Changing a nanobody against a DUF4369 domain-containing protein

The target is a DUF4369 domain-containing protein from Bacteroidota, possibly just one domain of it: MKQYIAIPILAIFALSSCVEKESKIRVQNMLPKALVKNVEWGGIPISSQILPGQTSGTIIVYEDEPYYDIKLPASKPVKFYISLNGDLVYLQTKASFQLNEDDDLTIVIADTTQVFNPLLEKSFSIRNLLKNEPK

The starting binder is a 121-residue nanobody: QVQLVESGGGLVQAGGSLRLSCAASGRSVSDDAMGWFRQAPGKEREFVAVVISSGGKTDYAHSVKGRFTISRDNAKNTVYLQMNSLKPEDTAVYYCAVGIYLGGILYFRYWGQGTQVTVSS

Predicted starting complex, target first:
């Protein structure tokens, strides 16, 4: 947990001219054997790749992110893809994840995570995808 | 044997336009999803755009929304990517992909060889 309090007012102002308030977001890949690739939250890139069992680097999200059309608090799904034996499966989480101002959020992708292919209506768990994937 | 052949890549100035085409053979793609992905040197292949068979609905990566338009011509077994307002960060090899439905899940299985797009500043 990170705090910006306890800095003297003058030092806070001088530091604030170089350091802005932050919300933090990261994604953890709890899939035991699958890479999670091209991870985005609400269009904000989080990581190009997250190895099995690993957590992405931390992405700083400011209260107003006009390039991504995001103002905090915001609730957005995670989009990513999984590479399975030469196939790419482009996925979006069924759930949206809320990031508030001054939050420190870790989003978990696990085999029980409900997902769907964007533009399709039927959701499924990642476990179904990772069983004997079709050929 | 399914084959995908991309064309239309090249060198273009920033702000310019290109239209990519991808002709499929060996399979009618009218019931498939069709998409475009891209890969810049040293980076992972990333999603650009998809059009699904049902109703022609489309989706785009945030970085290209409003600038790129995907379309398909089922009679020609072909998908297109109209790229407008090109930026140097759009420089990549662009791959056509065909997505098939298995058990209600969409898998991008068939891939072209790629066509280079280079956007100079």

The site combines target strand residues (K79, Y81 and D87 through Y90), the loop around L119 and L120, and a hydrophobic patch including F124, L129 and P134. The binder's CDR3 runs along the D87 to Y90 strand and reaches the patch, CDR2 meets target L119, and framework residues touch target K37, Y68, Y81, L88 and Y90.

Every structure and outcome here is a computed prediction, and none is a lab measurement. Numbering is sequential along each chain and follows no antibody scheme. Changes always refer to the binder, and "the parent" is the best design so far.

Trial 1. Y101D replaces a CDR3 tyrosine that rests against target L120. Relative to the parent, it is predicted to disfavor complex formation. The aspartate still touches L120, but elsewhere binder R45 and L106 lose backbone hydrogen bonds to target Y81 and N117, and binder F108 stops packing against target L88. Binder F37 and F47 pick up Y81. The cost may come from this wider shift more than from anything at position 101 itself. The starting design remains the parent.

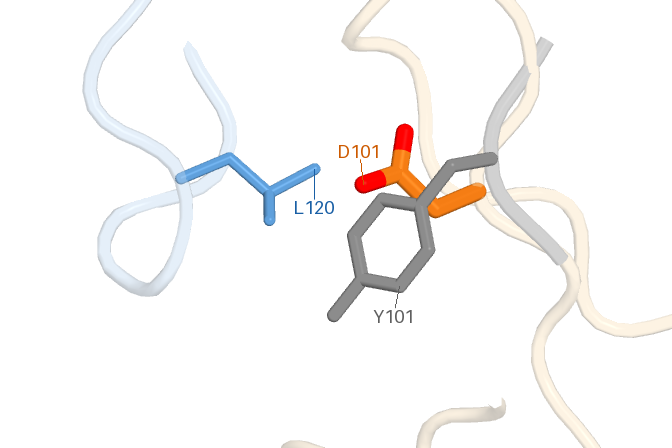
Y101D beside target L120, with the old side chain in gray, the new one in orange and target residues in blue. Only one of the repeated predictions is pictured each time, with dashes for its possible hydrogen bonds; the description keeps to bonds found in a majority of the models.

Trial 2. D59Y+G104W changes a CDR2 aspartate, which forms a salt bridge with target K79 and touches L119, and a CDR3 glycine that grazes target N117 and L120. The pair is expected to be highly detrimental to binding, and the model cannot place the binder reliably. Tyrosine cannot keep the salt bridge, and tryptophan may not fit where glycine sits. Either could be responsible, and both are dropped.

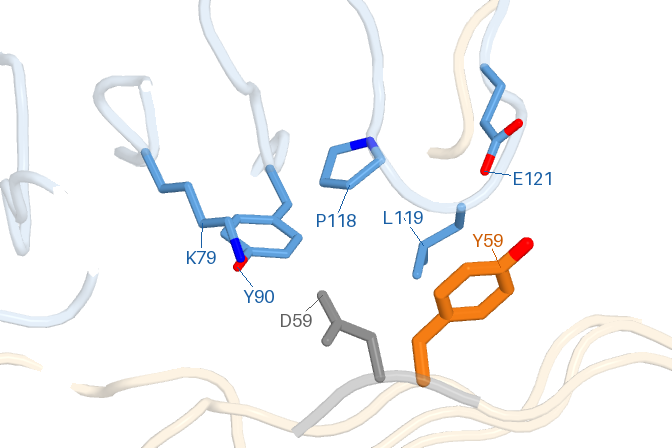
D59Y with target K79, Y90, P118, L119 and E121.

Trial 3. S28T+I52S changes a CDR1 serine with no lasting target contact and a CDR2 isoleucine that leans on target L119. This variant is predicted to bind better than the parent. T28 stays clear of the target, and S52 only brushes L119. Binder K57 gains a hydrogen bond to the L119 backbone, while binder D59 lets go of that residue. A smaller side chain at 52 may let CDR2 settle differently against the target loop, though the two changes are not tested separately. Both go into the new parent.

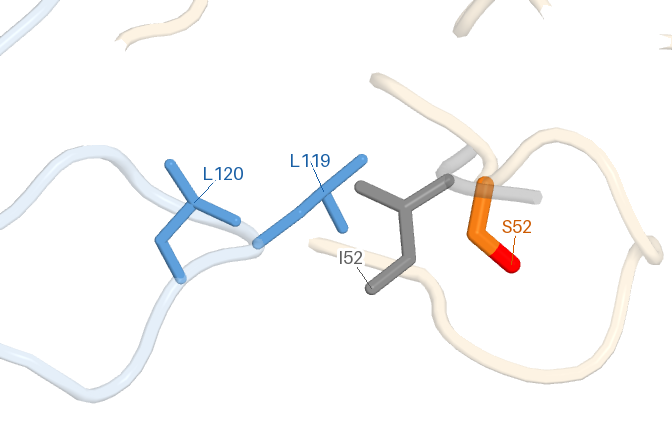
I52S next to target L119 and L120.

Trial 4. Y101D is now made on the S28T+I52S parent, where the tyrosine again lies against target L120. In the model, it favors complex formation. D101 keeps the L120 contact, binder H62 adds packing against target Y67, and the K57 hydrogen bond to target L119 goes away. Those small differences don't explain the gain well, although the losses seen in trial 1 at R45 and F108 do not recur. The same change has opposite predicted effects in two backgrounds, so a rejected change can be worth revisiting. The parent is now S28T+I52S+Y101D.

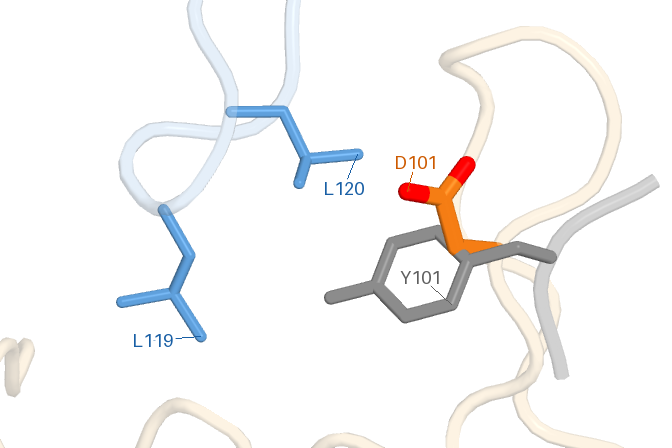
Y101D with target L119 and L120.

Trial 5. I105D+F108Y changes two CDR3 residues. I105 sits against target F124 and L129, while F108 packs on target L88 and shares a backbone hydrogen bond with it. Together they are predicted to be very damaging to binding, and no dependable binding arrangement emerges. A charge facing a hydrophobic patch is an obvious suspect, but this pair alone cannot separate it from the added hydroxyl at 108. Neither change is kept.

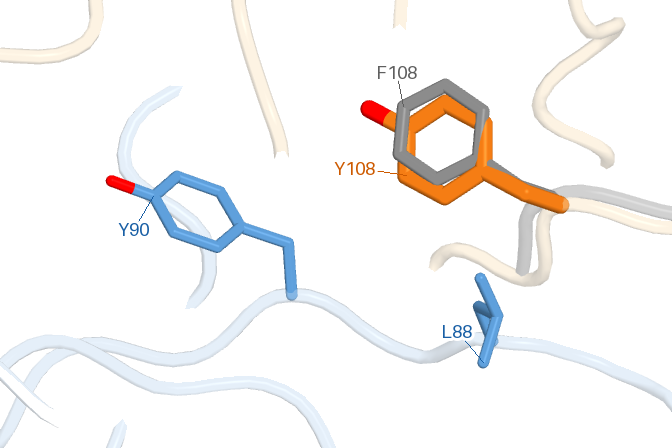
F108Y near target L88 and Y90.

Trial 6. I105D alone changes the isoleucine lying against target F124 and L129. The modelled interface binds much worse than the parent's. D105 still touches both residues, so the likely problem is chemical: a carboxylate gives up water there and gets no polar partner in return. Binder D59 gains a hydrogen bond to target Y90, and binder E44 packs less closely with target K37. I105D is enough for a large predicted loss, which leaves the effect of F108Y unknown. I105 stays.

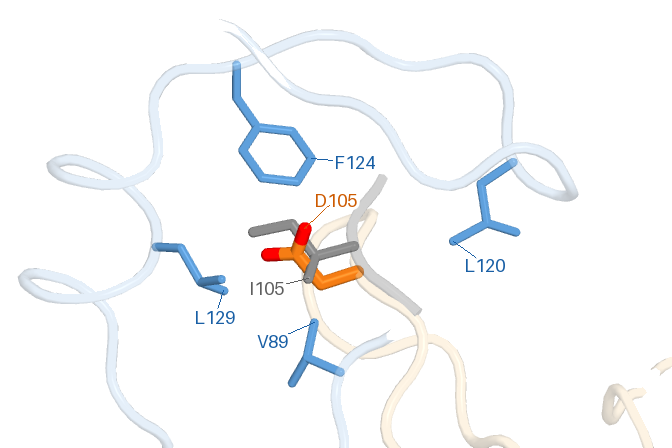
I105D among target V89, L120, F124 and L129.

Trial 7. F108P replaces the phenylalanine that meets target L88 through both side chain and backbone. The prediction is that this strongly disfavors complex formation, and the binder's position becomes uncertain. Proline has no backbone NH to donate, restricts the chain's shape and lacks the aromatic ring. It probably spoils both the pairing with the target strand and the packing, so F108 stays.

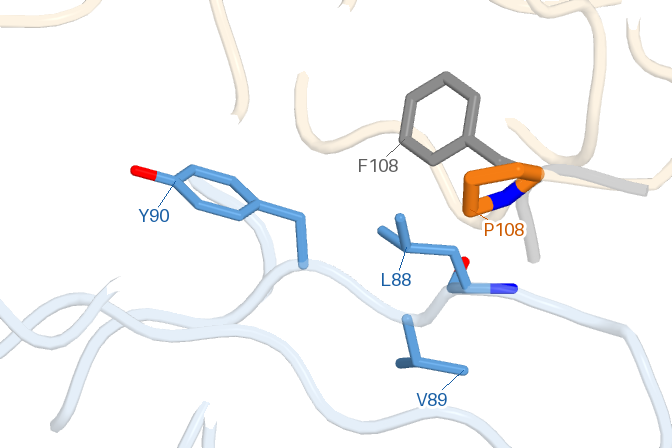
F108P, laid onto the parent's pose, with target L88, V89 and Y90.

Trial 8. D101H changes the CDR3 aspartate next to target L120. It is likely, by prediction, to be very detrimental to binding. Histidine keeps the L120 contact, and the only loss is the packing of binder E44 against target K37, so the contacts don't explain a drop this large. With T28 and S52 present, aspartate outperforms both tyrosine and histidine, perhaps because its size or charge suits the loop. D101 stays.

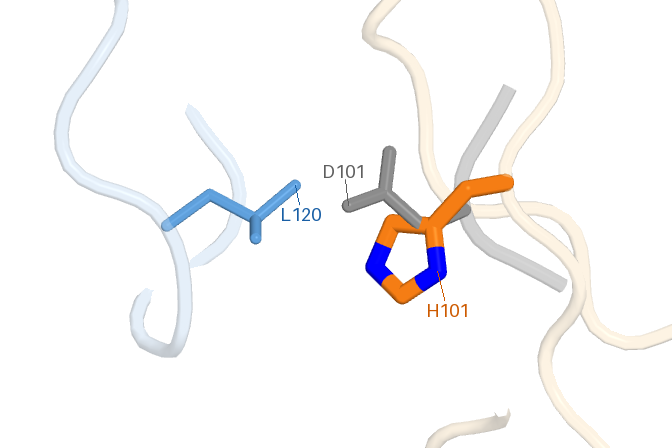
D101H beside target L120.

Trial 9. L106Q+F108N makes two hydrophobic CDR3 residues polar. L106 rests on target N117, and F108 on target L88. The variant is computed to bind far worse. Q106 hydrogen bonds to N117, while N108 keeps the backbone pairing and adds a hydrogen bond to the L88 backbone. Binder D101 loses target L120, and E44 again loosens from target K37. The new hydrogen bonds probably fail to repay the lost hydrophobic burial, though the cost cannot be split between the changes. The parent stands.

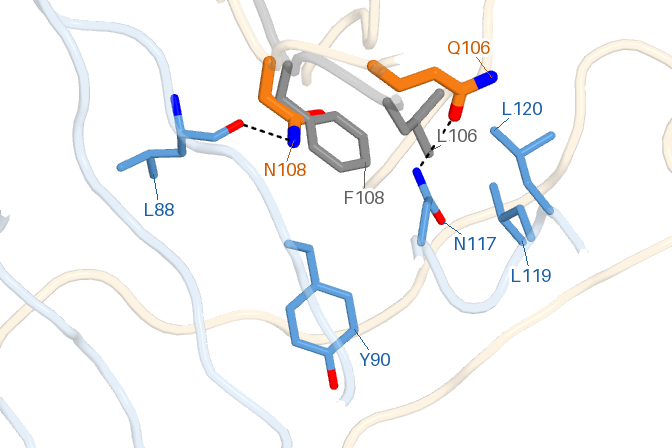
L106Q+F108N with target L88, Y90, N117, L119 and L120.

Trial 10. G104P+F108A changes the glycine, which lightly touches target L120, K122 and F124, along with the phenylalanine on target L88. The pair seems in the model to strongly disfavor complex formation, with no trustworthy placement of the binder. Proline may block a backbone turn that glycine allows, and alanine removes most of the surface covering L88. Either explanation is plausible, and both changes are discarded.

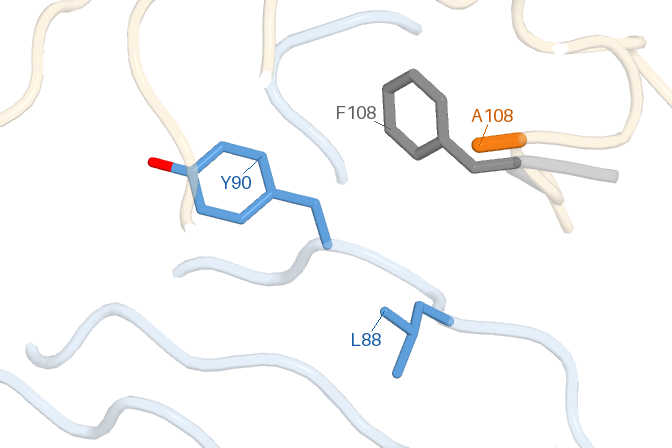
F108A near target L88 and Y90.

Trial 11. S52V+Y107H changes the CDR2 serine that brushes target L119 and the CDR3 tyrosine that spans target D87, V89, L129 and P134. The combination is predicted to hurt binding badly. V52 packs against L119, and H107 hydrogen bonds to D87 and keeps V89, but it no longer reaches L129 or P134. Binder E44 loses its salt bridge with target K37, and D59 leaves target P118. The smaller, more polar ring may cover the patch poorly, although restoring bulk at 52 could also matter. The parent is unchanged.

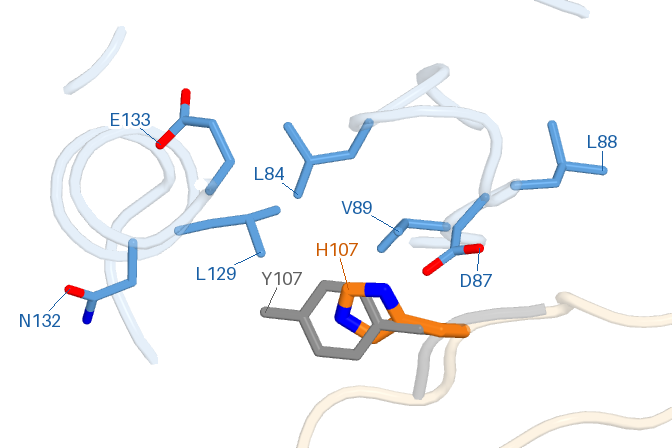
Y107H with nearby target residues including D87, V89 and L129.

Trial 12. L106M+Y107H changes the leucine on target N117 and the tyrosine reaching from target D87 and V89 to L129 and P134. This interface is expected to bind much worse. M106 extends to target L119 and L120, while H107 bonds to D87 and retains V89 and P134 but misses L129. The framework contacts shift too, with R45 losing its backbone hydrogen bond to target Y81. Both histidine variants lose L129, which suggests that this contact matters, though neither tests Y107H alone. Neither change is carried forward.

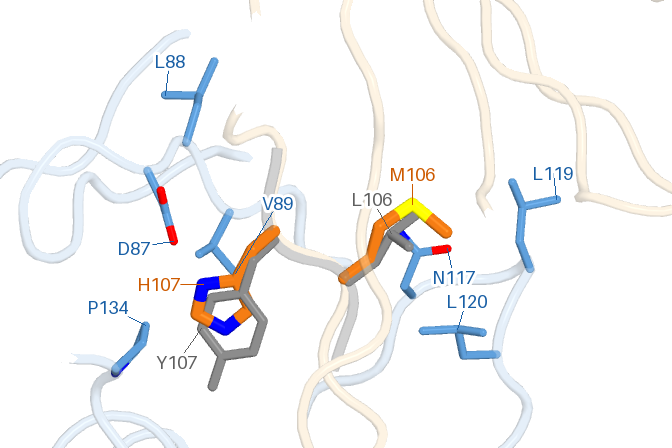
L106M+Y107H with target D87, L88, V89, N117, L119, L120 and P134.

Trial 13. G103T+L106G changes a CDR3 glycine that skims target K122 and the leucine on target N117. The pair is predicted to weigh heavily against complex formation. T103 still only skims K122, and G106 makes glancing contacts with target L88, V89, Y90, N117 and L120. Removing the leucine probably leaves a gap and a looser loop, while threonine may restrict the backbone at 103. Both are dropped.

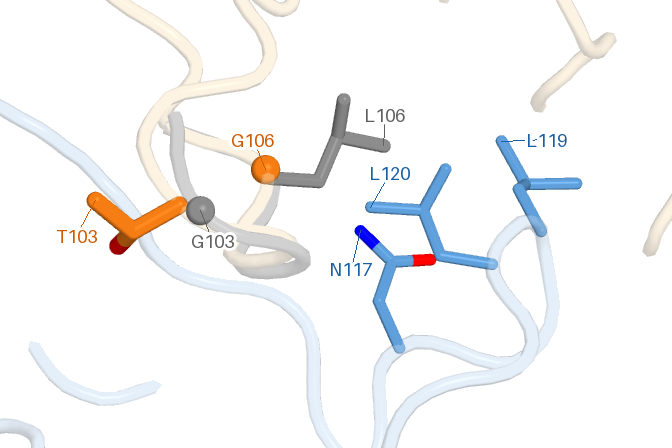
G103T+L106G with target N117, L119 and L120.

Trial 14. Y107F removes the hydroxyl from the ring lying against target D87, V89, L129 and P134. It is predicted to be roughly neutral for binding. F107 keeps all that packing, and only the packing of binder H62 against target Y67 is lost. The ring therefore seems to do the work, with little help from the hydroxyl. With no clear gain, the parent keeps Y107.

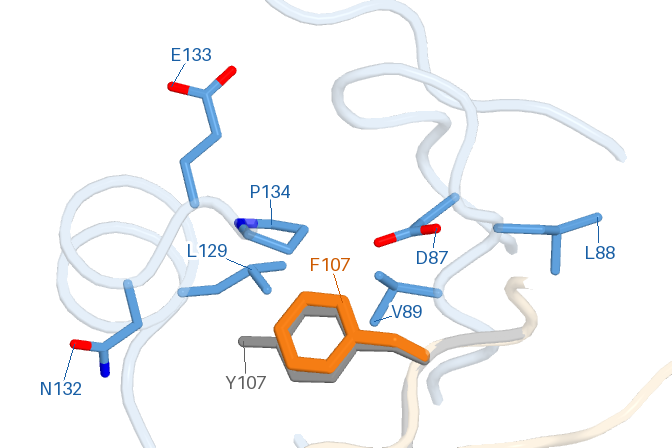
Y107F with target residues including D87, V89, L129 and P134.

Trial 15. L102A shortens a CDR3 leucine that rests on target P134. The variant is modelled as binding far worse. A102 has no steady contact with the target, and the other contacts hold. The leucine's reach to P134 thus appears important, though it may also support the shape of CDR3. L102 stays.

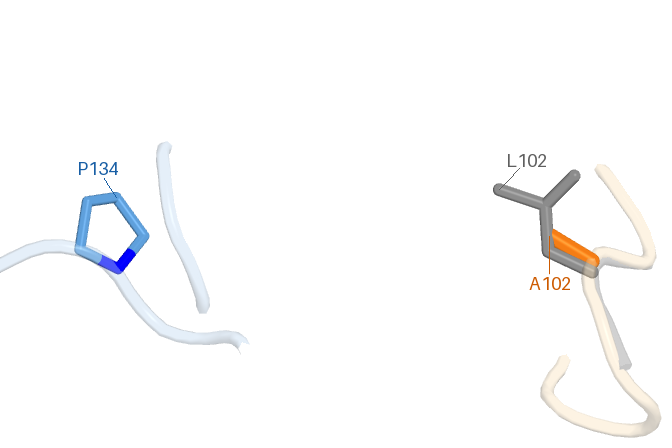
L102A and target P134.

Trial 16. Y107M+F108L replaces the tyrosine on target D87, V89, L129 and P134 and the phenylalanine on target L88. The predictions have this strongly disfavoring complex formation. M107 keeps only D87 and V89. L108 preserves the backbone bond and packing with L88 and also touches target Y81, while binder R45 loses its hydrogen bond to Y81. Hydrophobic character alone seems insufficient, and at least one of these positions probably needs the shape of a ring. The parent is retained.

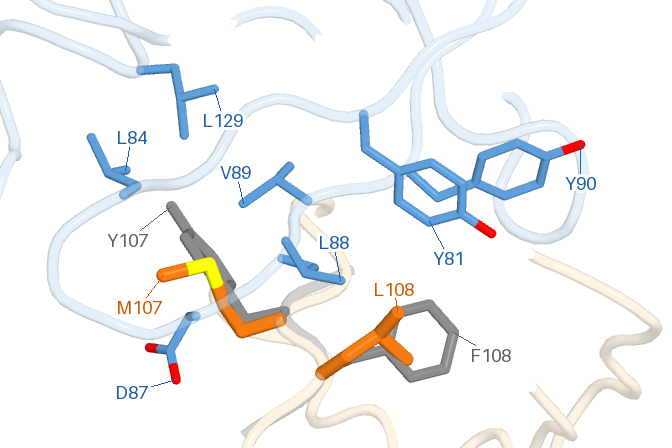
Y107M+F108L with target residues including Y81, D87, L88, V89 and L129.

The best design overall is S28T+I52S+Y101D, from trial 4. It is predicted to bind far better than the start, and its interface is modelled with confidence: QVQLVESGGGLVQAGGSLRLSCAASGRTVSDDAMGWFRQAPGKEREFVAVVSSSGGKTDYAHSVKGRFTISRDNAKNTVYLQMNSLKPEDTAVYYCAVGIDLGGILYFRYWGQGTQVTVSS

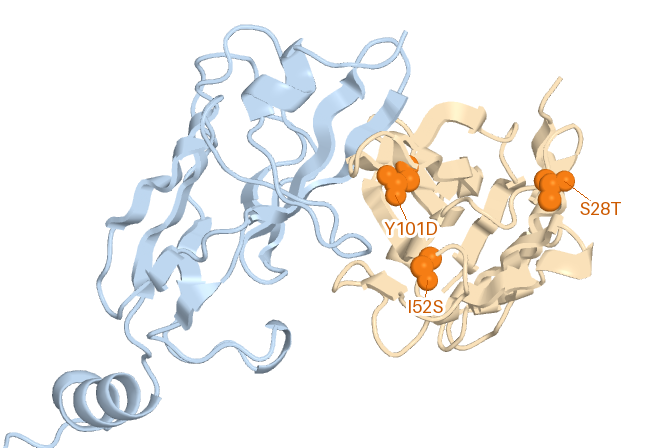
The whole final complex, with the target in pale blue, the binder in pale orange and side chains that differ from the start as orange spheres.

For this target, the predictions favor a CDR3 that pairs with the target strand and covers the neighboring hydrophobic surface. Single changes support a leucine-sized side chain at binder 102 for target P134, a hydrophobic one at 105 for target F124 and L129, and tyrosine or phenylalanine at 107. Phenylalanine at 108, with its backbone bond to target L88, is favored over everything tried there. The case for L106, G103 and G104 rests on paired changes only.

Aspartate is favored at 101, but only in the design carrying T28 and S52. The best model also keeps salt bridges from binder E44, D59 and R109 to target K37, K79 and D87, though none is tested alone. The predictions argue against aspartate at 105, proline at 108, histidine at 101 and alanine at 102, and more tentatively against trading CDR3's hydrophobic packing for extra hydrogen bonds.